Mutating a minibinder against a Thalassococcus DUF6314 protein

The binder covers an exposed strand edge of this DUF6314 domain-containing protein from Thalassococcus, a neighbouring hydrophobic patch and several loops. All structures and binding effects described here are computed, not measured.

Target: MGASETKSRPQQTDVPTSLGDFVGRWVLSRRINDRLTGQIGRVSGVLIMSECPEGLSYREEVTVQIPGQPAMDGTREYLWKDAGDSVDVHFSDGRFFHRFKLGQATPHAEHWCDPDQYDVEYDFKDWPVWGATWIVKGPRKDYKMSSLLVKEARRKEAGGT

Starting binder: EDDDEVEYTFYFRSIGDGHIVIYVYENGEPLTFALDDDDDDDEPPPGFDYKFKFRVPAGSPIDIKEVLRALLRLFPLDVNALR

Co-folded model of the target and the binder:
Amino acid sequence: MGASETKSRPQQTDVPTSLGDFVGRWVLSRRINDRLTGQIGRVSGVLIMSECPEGLSYREEVTVQIPGQPAMDGTREYLWKDAGDSVDVHFSDGRFFHRFKLGQATPHAEHWCDPDQYDVEYDFKDWPVWGATWIVKGPRKDYKMSSLLVKEARRKEAGGT
Amino acid sequence: EDDDEVEYTFYFRSIGDGHIVIYVYENGEPLTFALDDDDDDDEPPPGFDYKFKFRVPAGSPIDIKEVLRALLRLFPLDVNALR
Repeated sequence: MGASETKSRPQQTDVPTSLGDFVGRWVLSRRINDRLTGQIGRVSGVLIMSECPEGLSYREEVTVQIPGQPAMDGTREYLWKDAGDSVDVHFSDGRFFHRFKLGQATPHAEHWCDPDQYDVEYDFKDWPVWGATWIVKGPRKDYKMSSLLVKEARRKEAGGT
Repeated sequence: EDDDEVEYTFYFRSIGDGHIVIYVYENGEPLTFALDDDDDDDEPPPGFDYKFKFRVPAGSPIDIKEVLRALLRLFPLDVNALR
């Protein structure tokens, strides 16, 4: 237990080392570069990471803007499970999606879902600001999706009695 | 008295083996829908992996298939929704 006296701007090389480091609400911004159409989609909103019996519930609540379509409100859910030095990411129905290492600045992972290849690199170099970049390729998909997550510091939980 | 908007809601549920179930609602009312030609009515699962919704002025020309096509290009994938 060390007390570090960093003020105003904690600049550390620290990276997340446990699933619990992700708990909370995060401001989410995402850009989707669809290479098949040359169009840029955008997503903004919040990511809510909550403790649950299986690990950490991952829930996005966002607005989605894809050129040529109405703006949409969307949600997306995953389950993040503790895998020791790693996080296992599962779809909401329990199927495995991918695994990434904790304690690394830029871990990568991949997922094959025939006929599509999904590759992700997480970026924890500016933790607690973090991101993920997906590159997705298949016969009818070719896109790059970059997300940025910033902790929502202004949120006050009503303390309770 | 002030209902000059229509709300569309899309629910997506992957049910394994590359199949996806799509439910579309207009103002809370289910729409009958032929985009999923692998219509296998014996498994309407109650849960949803993805939900999208939007509102437009009443009378807006909305092409549900174009909306679905745009959304399906961006899903990660246990989705074999290529028609």

The 83-residue binder pairs its third strand with the target's edge and rests its helix on the patch. Mutations always refer to the binder, and each candidate is built on and compared with the incumbent, the best design so far.

Is Ser14Lys + Phe54Gln expected to keep, gain or lose binding?

Result: Likely to lose it. Strand residue Ser14 hydrogen-bonds to target Arg95, and Phe54, in the third strand, lies against target Pro70 and Met72. The candidate cannot be placed reliably on the target. Lysine may repel the arginine, and glutamine gives up a hydrophobic ring, but the effects cannot be separated.

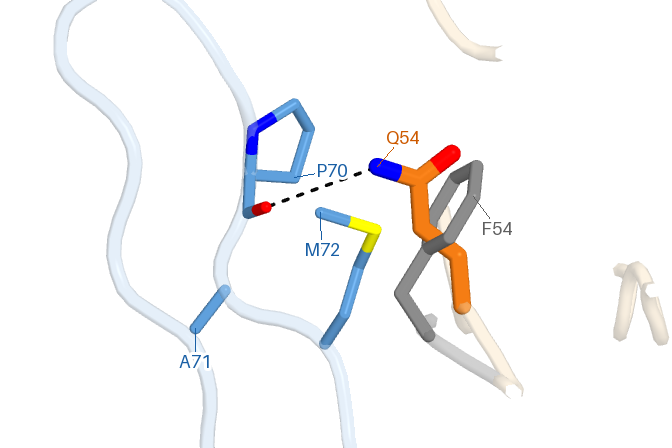
Phe54Gln by target Pro70, Ala71 and Met72, with the old side chain gray, the new one orange and target residues blue. These views use one predicted model apiece and draw its polar contacts as dashes; some don't hold up in repeat predictions, and the text doesn't count them.

Does Gly16Pro + Lys53Arg raise, lower or preserve predicted binding?

Result: Raises it. Loop residue Pro16 reaches target Arg95, where glycine made no lasting contact. Arg53 keeps the strand's backbone bond to target Asp73 and adds a salt bridge, plausibly because its broad charged tip meets the carboxylate more easily. Both mutations carry forward.

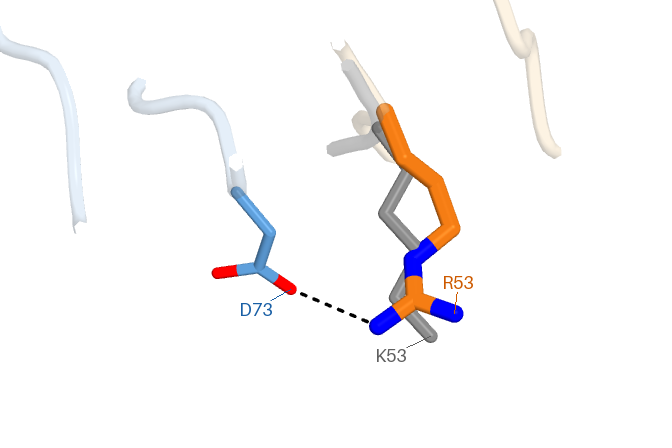
Lys53Arg beside target Asp73.

Would Asp49Gln + Leu77Ile give the target a stronger partner?

Result: No, an equivalent one is predicted. Gln49 stays against target Phe91 but loses the strand's backbone pairing with target Glu77. Loop residue 77 trades a backbone bond to target Tyr118 for a glancing contact. The incumbent stands.

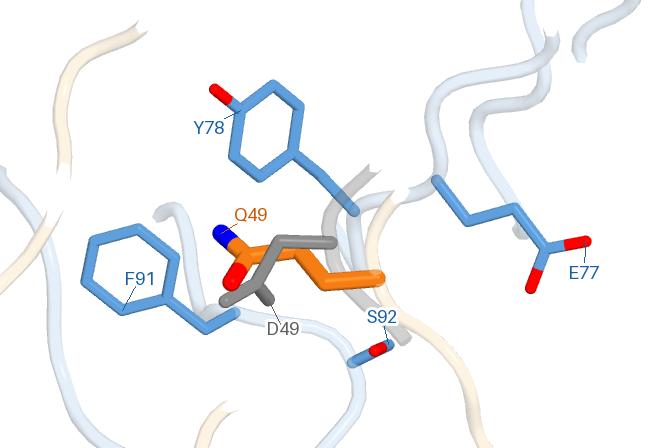
Asp49Gln among target Glu77, Tyr78, Phe91 and Ser92.

What is the verdict on Val79Leu?

Result: Neutral, with predicted binding about unchanged. The longer loop side chain settles against target Lys141, which valine only grazes, and binder Asp49 gains a hydrogen bond to target Ser92. These additions apparently count for little, and Val79 stays.

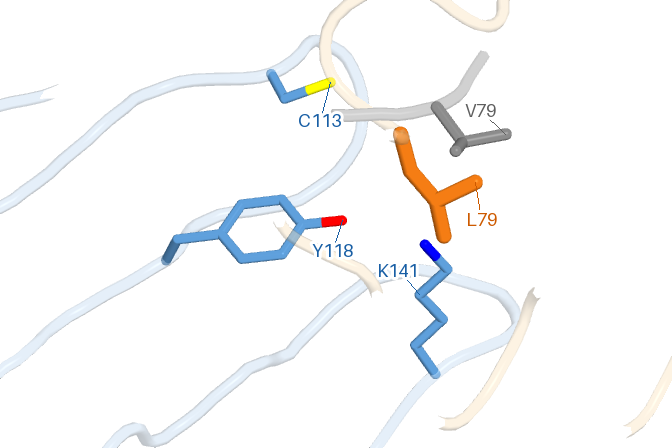
Val79Leu near target Cys113, Tyr118 and Lys141.

Does Ala70Gln + Leu77Met enhance binding?

Result: No, modelled binding is much the same. On the helix, Gln70 keeps alanine's contact with target Gln69, adds a hydrogen bond to it and reaches target Ile66. Met77 loses the backbone bond to target Tyr118. Gain and loss may cancel, and neither mutation is kept.

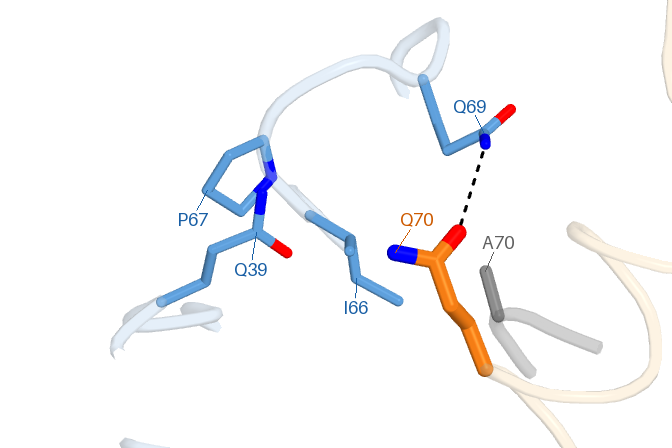
Ala70Gln near target Ile66 and Gln69.

Should we expect Glu66Tyr + Leu74Arg to keep, gain or lose binding?

Result: A loss is likely. In the incumbent's helix, Glu66 only brushes target Gln69, whereas Leu74 nestles against target Ile32, Asp34 and Ile66. The candidate has no dependable bound arrangement. A charge between two isoleucines is a plausible cause, though Tyr66 may contribute.

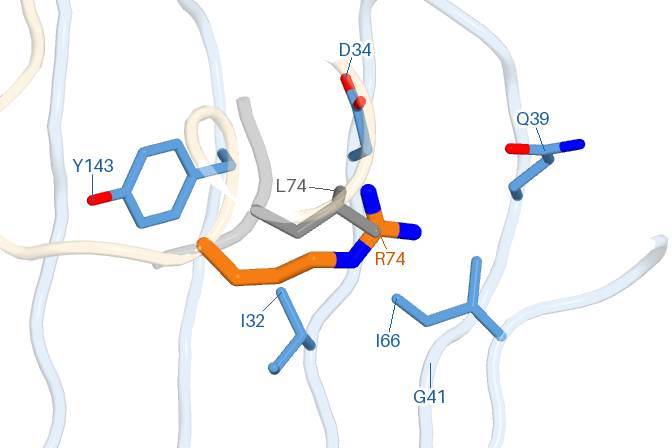
Leu74Arg among target Ile32, Asp34, Ile66 and Tyr143.

Is binding raised, lowered or preserved by Ile15Tyr + Asp49Gln + Lys51Ser?

Result: Raised, by prediction. Ser51 retains the backbone pairing with target Thr75 and adds hydrogen bonds to it, as suits a short hydroxyl side chain. Gln49 keeps its pairing with target Glu77 and removes a negative charge near target Asp93. Tyr15, like the isoleucine, only skims the target. Asp49Gln brought no gain alongside Leu77Ile, so its share is uncertain. All three carry forward.

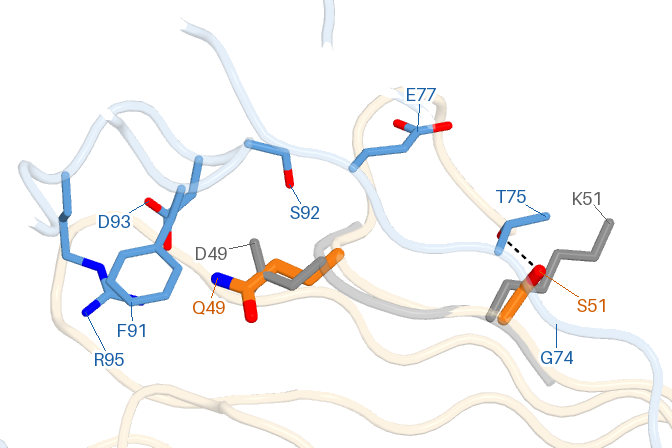
Asp49Gln and Lys51Ser near target Thr75, Glu77, Phe91 and Asp93.

Does Phe48Arg + Arg53Lys + Asp78Glu make a stronger partner than the incumbent?

Result: No, a weaker one is predicted. Loop position 48 remains marginal, and loop residue Glu78 preserves aspartate's salt bridge to target Arg95 while reaching target Cys113. Lys53 loses the salt bridge to target Asp73. That fits the earlier gain with arginine, although neither comparison isolates it.

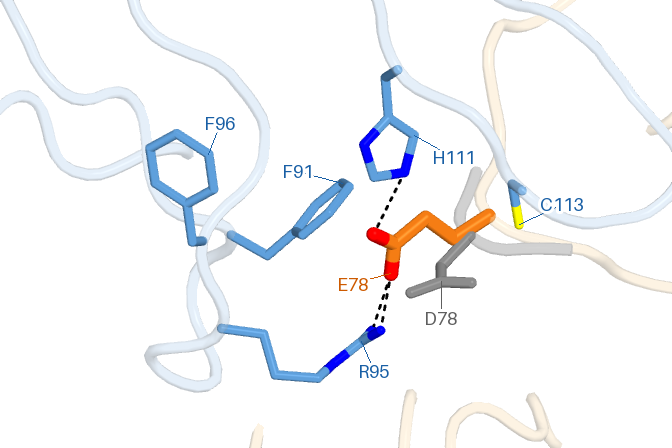
Asp78Glu near target Phe91, Arg95 and Cys113.

How does Arg13Gln fare?

Result: Favourably, as predicted binding improves. Neither residue holds a contact with the target from this first-strand position, so the effect is presumably indirect. Binder Gln49 gains hydrogen bonds to target Ser92 and the backbone of target Glu77. Gln13 is kept.

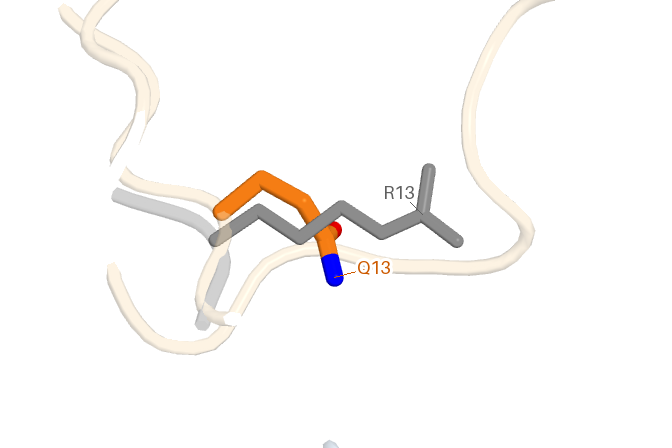
Arg13Gln, with no target residue close enough to be drawn.

Does Tyr50Phe enhance binding?

Result: No, it sharply reduces predicted binding. Both rings lie against target Arg76, and binder Gln49 loses its new hydrogen bonds. Only a hydroxyl is removed, so that group evidently matters, though the local packing does not show why. Tyr50 stays.

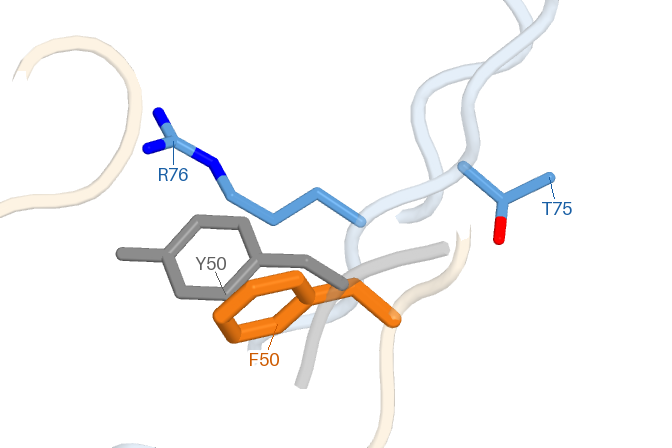
Tyr50Phe beside target Thr75 and Arg76.

Will Phe48Pro + Phe75Leu keep, gain or lose binding?

Result: Likely to gain it. Pro48, like phenylalanine, hardly meets the target. Just past the helix, Leu75 gives up the ring's packing against target Ile32 and Val43, while its backbone bonds to target Tyr118 and Lys141. A smaller side chain may let this loop reseat. Both mutations carry forward.

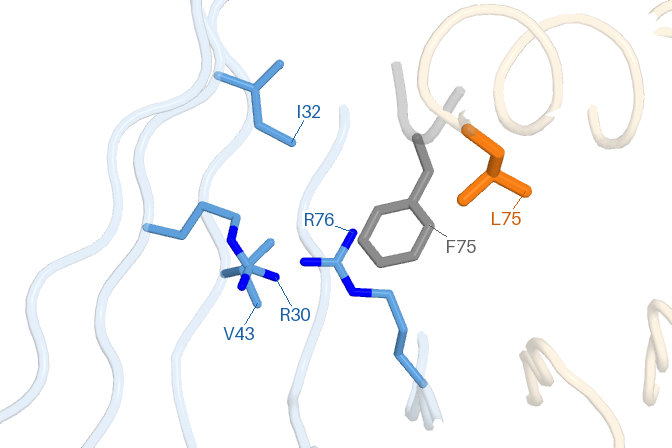
Phe75Leu near target Ile32 and Val43.

Does Tyr15Pro + Pro48Ala raise, lower or preserve binding?

Result: Lowers it greatly in the model. Tyr15 by now makes a backbone hydrogen bond to target Asp93, which disappears with proline. Proline lacks an amide hydrogen and fits strands poorly. Ala48 keeps the same faint contacts but may loosen its loop, and neighbouring Gln49 loses bonds to the target backbone. The incumbent remains.

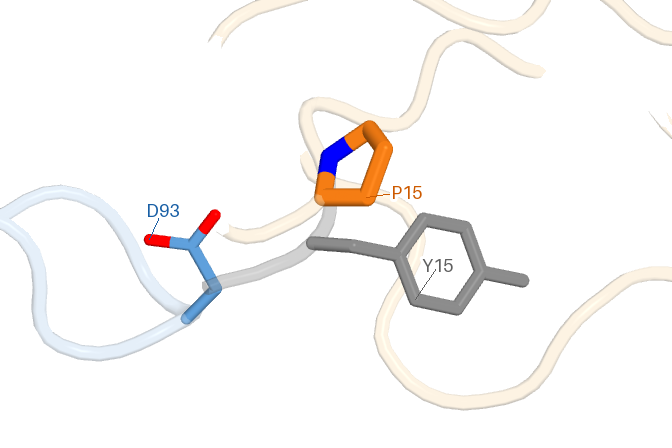
Tyr15Pro beside target Asp93.

Is the target offered a stronger partner by Gly47Lys + Leu74Tyr?

Result: Yes, a stronger one is predicted. Loop position 47 stays peripheral. Tyr74 keeps leucine's packing against target Ile32, Ile66 and Tyr143 and hydrogen-bonds to target Asp34. Unlike arginine, it offers a broad nonpolar face with a neutral polar tip, which seems to suit this mixed site. Binder Arg73 exchanges its salt bridge to Asp34 for backbone bonds to target Lys141 and Tyr143. Both mutations are kept.

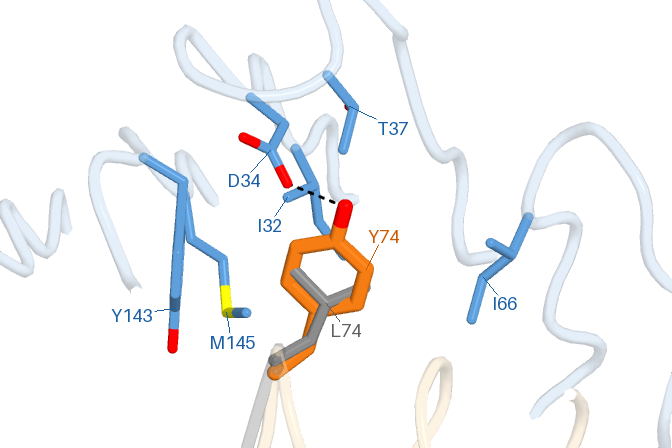
Leu74Tyr among target Ile32, Asp34, Ile66 and Tyr143.

What is the verdict on Gln49Phe + Tyr50Leu?

Result: Unfavourable, with weaker predicted binding. Phe49 keeps the strand pairing but cannot make glutamine's side-chain bonds to target Glu77 and Ser92. Leu50 still meets target Arg76 but loses a hydrogen bond that Tyr50 now makes to target Tyr78, again suggesting a role for the hydroxyl. Neither is adopted.

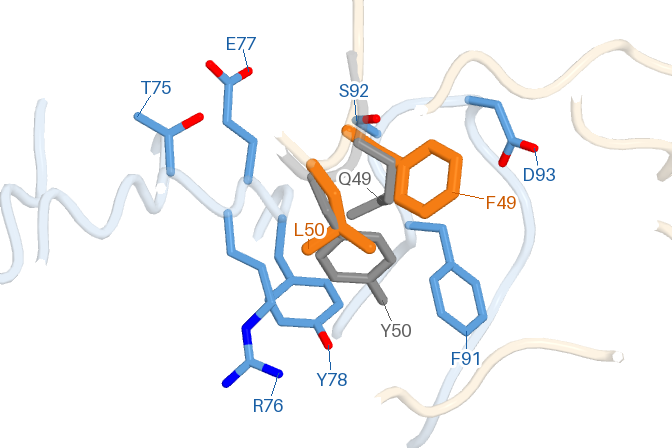
Gln49Phe and Tyr50Leu near target Arg76, Glu77, Tyr78 and Ser92.

Does Ser14Gln + Asp78Asn enhance binding?

Result: No, predicted binding is essentially unaltered. Position 14 switches its hydrogen bond from target Asp93 to target Arg95. Asn78 bonds to the backbone of target Asp114, which aspartate only grazes by now. Gln49 loses its side-chain bonds without a net penalty, so their loss alone may not explain earlier declines. The incumbent stands.

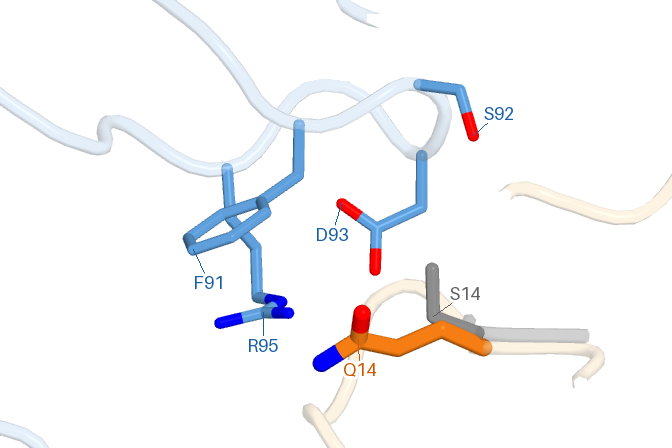
Ser14Gln near target Asp93 and Arg95.

The best design carries Arg13Gln + Ile15Tyr + Gly16Pro + Gly47Lys + Phe48Pro + Asp49Gln + Lys51Ser + Lys53Arg + Leu74Tyr + Phe75Leu. It is predicted to bind far better than the start, with a confidently modelled interface.

Final binder: EDDDEVEYTFYFQSYPDGHIVIYVYENGEPLTFALDDDDDDDEPPPKPQYSFRFRVPAGSPIDIKEVLRALLRYLPLDVNALR

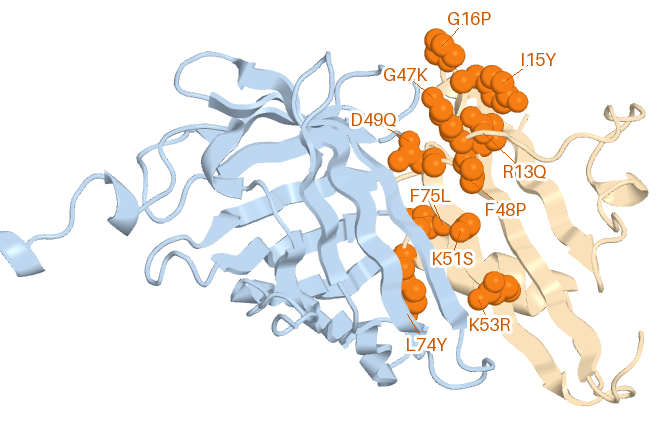
The final complex, with the target pale blue, the binder pale orange and side chains that differ from the start as orange spheres.

The predictions favor a binder strand paired with target Asp73, Thr75 and Glu77, presenting arginine at 53, serine at 51 and glutamine at 49. Tyrosine at 50, against target Arg76 and Tyr78, has the clearest individual support. Hydrophobic binder residues at 52, 54, 56 and 71 cover target Val64, Pro70 and Met72. Binder Tyr74 spans target Ile32, Ile66 and Asp34, while the surrounding backbone bonds to target Tyr118, Lys141 and Tyr143. Away from the interface, glutamine is preferred to arginine at 13.

Above all, the predictions argue against removing the hydroxyl of binder Tyr50. On evidence from combined mutations, they also disfavor proline at 15, a positive charge at 14 or 74, a polar residue at 54 and phenylalanine at 49. Extra contacts from binder positions 70, 78 and 79 bring no evident gain.